The target was the DUF503 domain-containing protein of Dolosicoccus paucivorans.

Target sequence: MSYVIVTAYEVELYFFESHHLKDKRRVLKSLIQRGRQRFGLSISEVDHLDHWQTGTIGLAIVSNSDSHNERIIDRFLKAIEEWYPVEITKLSRY

Starting nanobody, numbered sequentially along the chain: QVQLQESGGGLVQAGGSLRLSCAASGSTSKIYTWGWYRQAPGKQREFVAISRKKLTSYAGSVKGRFTISRDNAKNTVYLQMNSLEPEDTAVYYCNVPTPDGDYWGQGTQVTVSA

Predicted structure:
Amino acid sequence: MSYVIVTAYEVELYFFESHHLKDKRRVLKSLIQRGRQRFGLSISEVDHLDHWQTGTIGLAIVSNSDSHNERIIDRFLKAIEEWYPVEITKLSRY
Amino acid sequence: QVQLQESGGGLVQAGGSLRLSCAASGSTSKIYTWGWYRQAPGKQREFVAISRKKLTSYAGSVKGRFTISRDNAKNTVYLQMNSLEPEDTAVYYCNVPTPDGDYWGQGTQVTVSA
Repeated sequence: MSYVIVTAYEVELYFFESHHLKDKRRVLKSLIQRGRQRFGLSISEVDHLDHWQTGTIGLAIVSNSDSHNERIIDRFLKAIEEWYPVEITKLSRY
Repeated sequence: QVQLQESGGGLVQAGGSLRLSCAASGSTSKIYTWGWYRQAPGKQREFVAISRKKLTSYAGSVKGRFTISRDNAKNTVYLQMNSLEPEDTAVYYCNVPTPDGDYWGQGTQVTVSA
């Protein structure tokens, strides 16, 4: 039996070093690109587009395993807090 | 090496409650992420709940009925299960993902009778 498991999240971020909308957008653009390239995520900004210090991304990944998907997402979430001046303030699983 | 031991499973009547615990031991550093999964007979293991730092997420089928919580001082995660239904019958596993791979407990049986 084949299994197709799609795991998706909405992730709210706070950009604690941002002072202008362009500061947030620069960080978020890099974060999204690395999410796509290093983690294989489908990922985009989905809310708070014009907010200078808050951003919301949507992300998804597919495999045959819930736990595999959650592990990849967990690694990404840890990495972005390490690489960028951001804090994850809300997680919403679909 | 992390070793996980679940406890708190058992037989309960529909509408009842159970609280599961999972304690981590061995060479533990601060655990970032805890997960709960379950597997019913003849089905794939499925996601139930996850705790990442102070944030939580749930499978739709248990949202509003189950609550994950953690006690970092005790290296322990909990799953409070309320309004249990026969469809919640499964072996429940705790999980700790790490860069080296996933660690899993041996599981605890939860049986919900009509």

All structures and binding effects reported here, however plausible, were computed rather than measured.

The first candidate carried R52H in the binder's CDR2, where R52 formed a salt bridge with target D74 and packed against L77 and L91. Checked in silico, it looked like a large downgrade from the starting design, which served as the reference. No reliable binding pose emerged. Histidine probably offered neither arginine's reach and charge nor enough nonpolar surface for the leucines.

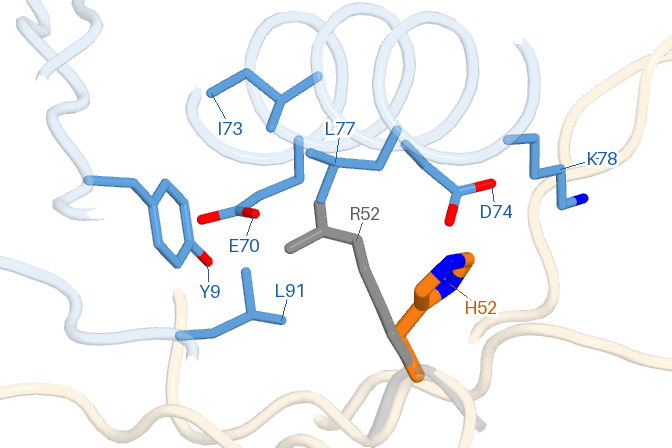
R52H overlaid on the reference pose near target D74, L77 and L91, with the old side chain gray, the new one orange and target residues blue. Dashes in these pictures mark polar contacts in a single prediction; only those that persist from model to model count as bonds in the text.

R52Y replaced the same arginine, and its contacts with target D74, L77 and L91, with a larger aromatic ring. In this variant, the predicted interaction was greatly weakened. The complex could not be modelled with confidence, leaving it unclear whether the lost charge or the fit of the phenol was responsible.

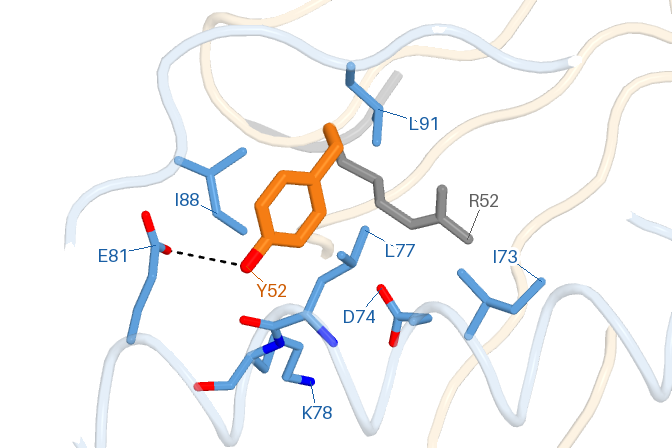
R52Y beside target D74, L77, K78 and L91.

D102S altered the CDR3 aspartate that paired with R71 on the target's helix. For this variant, binding was expected to be far weaker than the reference's. It had no dependable pose, plausibly because a short, neutral serine could not replace the ion pair.

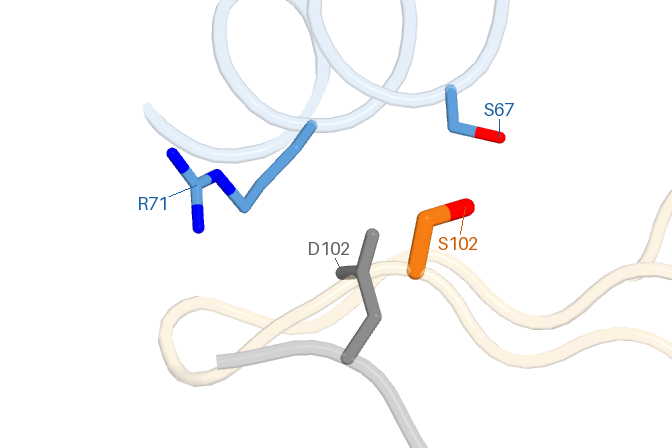
D102S with target S67 and R71.

K53H changed a CDR2 lysine that formed a salt bridge with target E81. The computed result looked like a tie, and the reference was retained. H53 made no consistent target contact. Binder Y37 and D102 gained hydrogen bonds to D66 and S67, respectively, while Y32 lost its bond to E81, and F47 lost its backbone bond to D66 and its packing on E70. The salt bridge thus appeared dispensable, or its loss was offset.

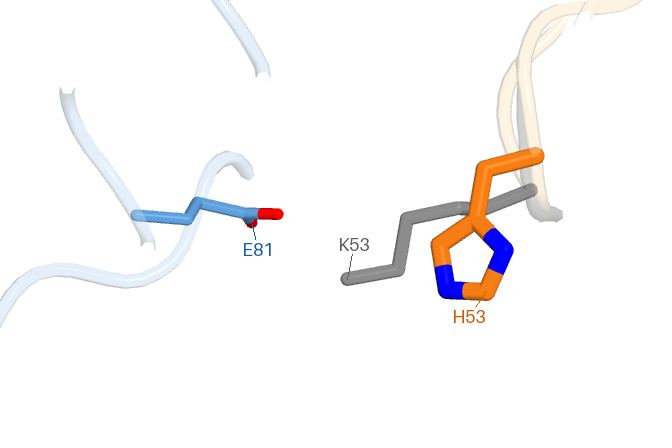
K53H with target E81.

The next candidate combined Y32H and D102R. Y32, in CDR1, had packed on target K78 and hydrogen-bonded to E81, while D102 paired with R71. The interaction was predicted to be severely weakened, and no credible pose was found. An arginine facing R71 would be expected to repel it, although the two substitutions could not be assessed separately.

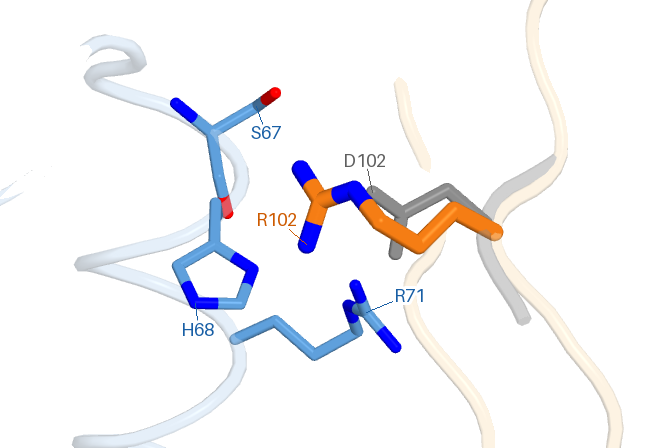
D102R overlaid on the reference pose near target S67, H68 and R71.

Y32N, on its own, shortened the side chain that touched target K78 and E81. Much weaker binding was expected than for the reference. The pose was uncertain; asparagine may have been too short to lie along K78.

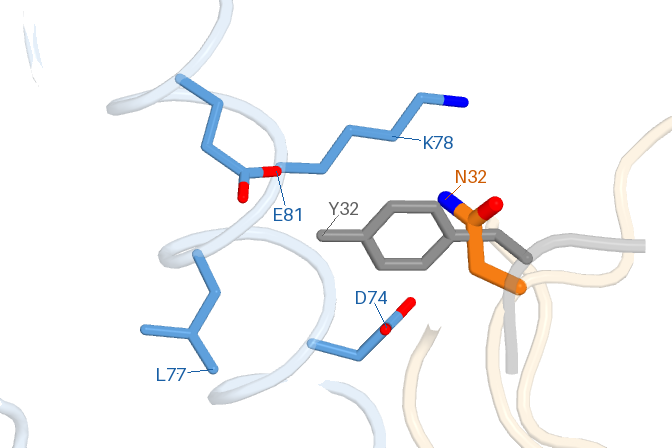
Y32N near target K78 and E81.

S57K lengthened a CDR2 serine that only grazed Y9, L91 and R93 on the target's strands. In silico, it looked like a major step down. No convincing complex formed, perhaps because lysine crowded the site and brought a positive charge close to R93.

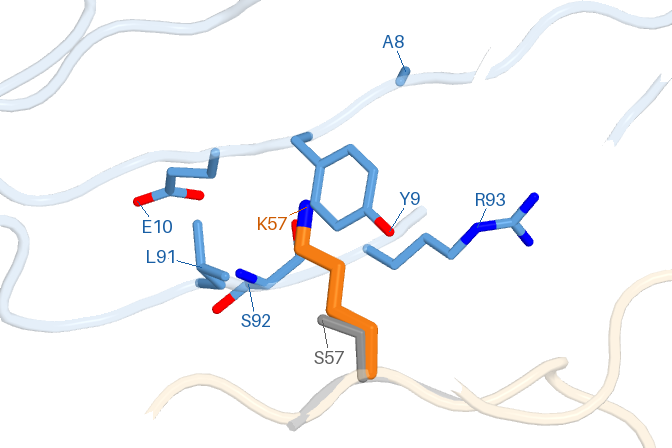
S57K overlaid on the reference pose near target Y9, L91 and R93.

S57T added just a methyl group to that same lightly engaged serine. Here the predicted interaction was strengthened, and the candidate became the reference. T57 hydrogen-bonded to target Y9 and packed against Y9, L91 and R93, while the backbone of binder P97 gained a hydrogen bond to K78. The branched side chain probably filled a small gap while keeping a hydroxyl available for Y9.

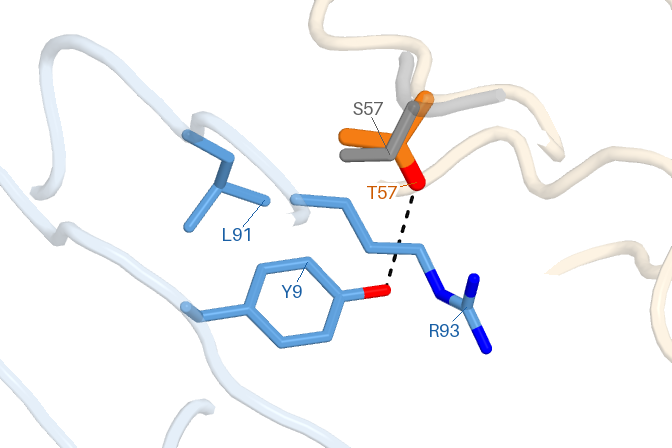
S57T with target Y9, L91 and R93.

R52N, made on this background, replaced the arginine that touched target D74, L77 and L91. Binding was expected to fall far below the reference's, and the model did not settle on a trustworthy pose. A small, polar amide was probably a poor partner for the leucines and could not supply a salt bridge.

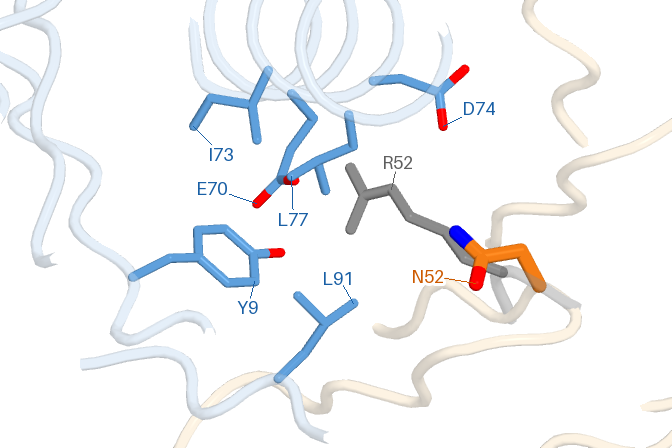
R52N overlaid on the reference pose near target D74, L77 and L91.

T57D exchanged the threonine that bonded to target Y9 and packed on Y9, L91 and R93. On computation, it looked like a substantial downgrade, with no well-defined pose. Despite the nearby positive charge of R93, a carboxylate was apparently ill suited to this snug, partly nonpolar site.

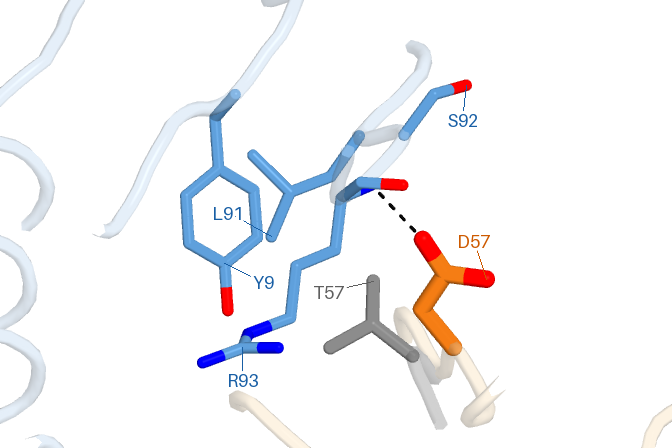
T57D with target Y9, L91 and R93.

Y32Q and L55F were introduced together. In the reference, Y32 packed on target K78, and L55, in CDR2, lay against the strand from I88 to L91. The modelled interaction was strengthened, and both substitutions were carried forward. Q32 and F55 kept their predecessors' packing partners. Binder T33 gained a hydrogen bond to K78, and K54 gained a salt bridge with E87 and a hydrogen bond to the I88 backbone. The binder lost the contacts of Y37 with E70, K53 with E81 and P97 with K78. Phenylalanine may have covered the strand more fully, and glutamine may have retained reach that asparagine lacked, but neither could be credited alone.

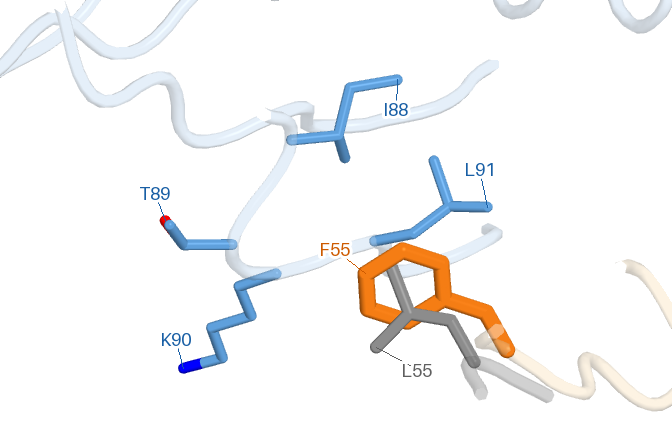
L55F with target I88, T89, K90 and L91.

R52P replaced an arginine that by now formed salt bridges with target E70 and D74, hydrogen-bonded to Y9 and packed on L77 and L91. This variant was expected to bind far more weakly than the reference. No reliable pose was obtained; proline probably left those contacts unreplaced and may have distorted CDR2.

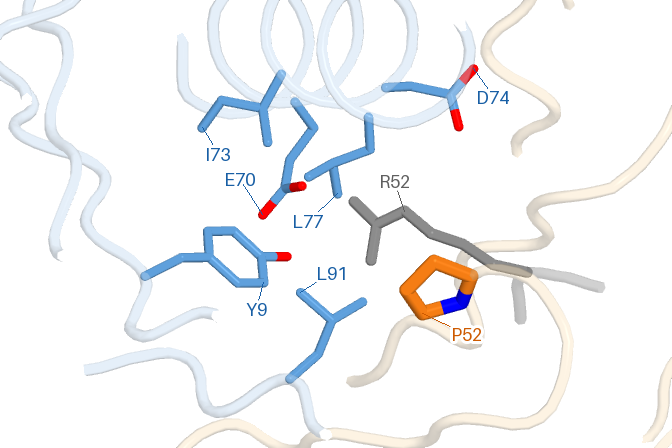
R52P near target Y9, E70, D74, L77 and L91.

R52F put a nonpolar ring in place of the same arginine and its network with target Y9, E70, D74, L77 and L91. In silico, it looked like an upgrade, and it became the reference. F52 packed on L77 and K78. Binder K53 regained its salt bridge with E81, while K54 lost its bonds to E87 and I88. Hydrophobic packing on the helix apparently outweighed the lost polar contacts. The contrast with tyrosine might reflect a poorly accommodated hydroxyl, but three other positions had also changed since that candidate.

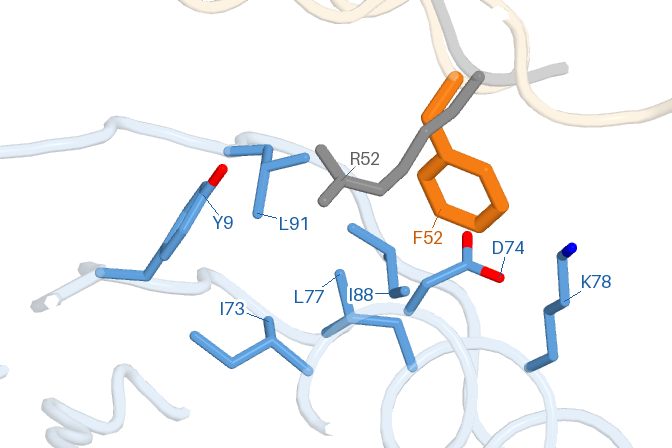
R52F near target D74, L77, K78 and L91.

T33R enlarged a CDR1 threonine that packed on target D74 and hydrogen-bonded to both D74 and K78. The predicted interaction was sharply weakened, and the pose was uncertain. Although arginine could in principle pair with D74, it was probably too bulky here and unfavorably close to K78.

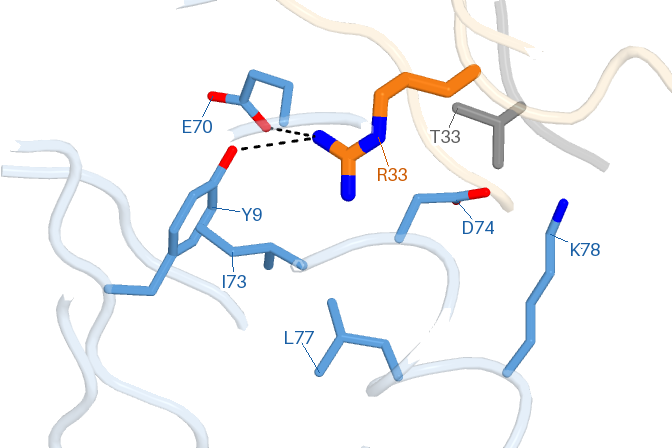
T33R near target E70, D74 and K78.

T33R was then paired with F55Y, changing both the threonine at target D74 and K78 and the ring lying along I88 to L91. Binding was expected to be much weaker than the reference's, and no dependable complex emerged. Because T33R alone had a similar effect, little could be inferred about tyrosine at position 55.

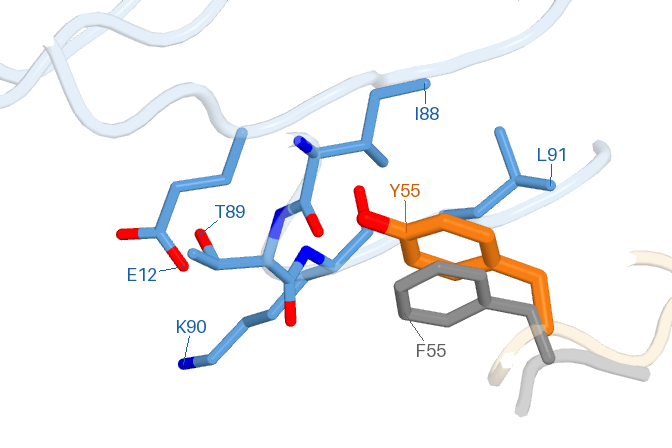
F55Y overlaid on the reference pose near target I88, T89, K90 and L91.

P97K and D102Y together altered CDR3, where the P97 backbone hydrogen-bonded to target K78 and D102 both packed and paired with R71. Checked computationally, the pair looked like a large downgrade, without a credible pose. Losing the salt bridge, or placing a flexible lysine beside a basic stretch of helix, could each have contributed.

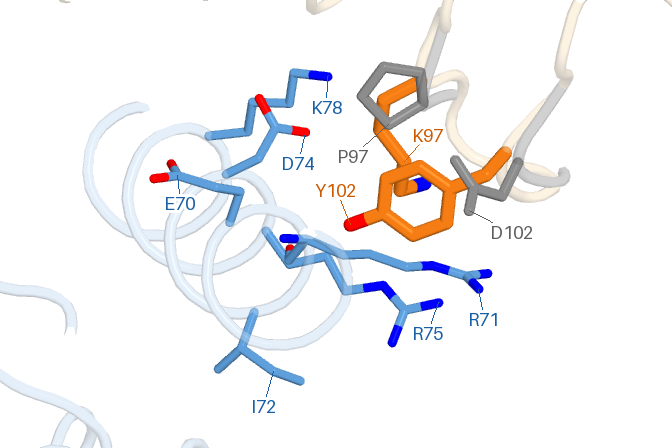
P97K and D102Y overlaid on the reference pose near target R71, D74, R75 and K78.

The best design overall therefore carried Y32Q, R52F, L55F and S57T. It was predicted to bind far better than the starting nanobody, with a confidently modelled interface.

Final sequence: QVQLQESGGGLVQAGGSLRLSCAASGSTSKIQTWGWYRQAPGKQREFVAISFKKFTTYAGSVKGRFTISRDNAKNTVYLQMNSLEPEDTAVYYCNVPTPDGDYWGQGTQVTVSA

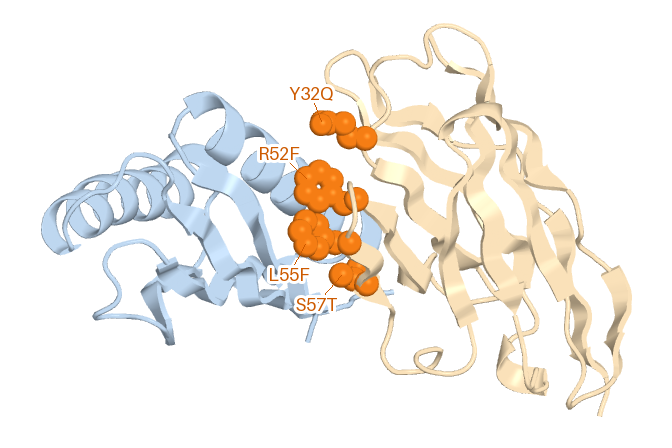
The final complex, with the target pale blue, the binder pale orange and the side chains that differ from the start shown as orange spheres.

Taken together, the predictions favored a binder spanning the target's helix from D66 to E81 and the neighboring strands. On the helix, they favored a small hydrogen-bonding residue at binder position 33 for D74 and K78, an acidic residue at 102 for R71, and phenylalanine at 52 for L77 and K78. Position 32 accommodated tyrosine or glutamine against K78, whereas the salt bridge from K53 to E81 appeared optional. On the strands, they favored a sizeable hydrophobic residue at 55 along I88 to L91, and threonine at 57 against Y9, L91 and R93. Framework residues Y37, Q44, F47 and W104, which were never varied, completed the interface around target Y3, D66, S67 and E70. The predictions argued against a charge of either sign at 57, arginine at 33, asparagine at 32 and loss of the acid at 102, and, in the backgrounds tested, against histidine, tyrosine, asparagine or proline at 52.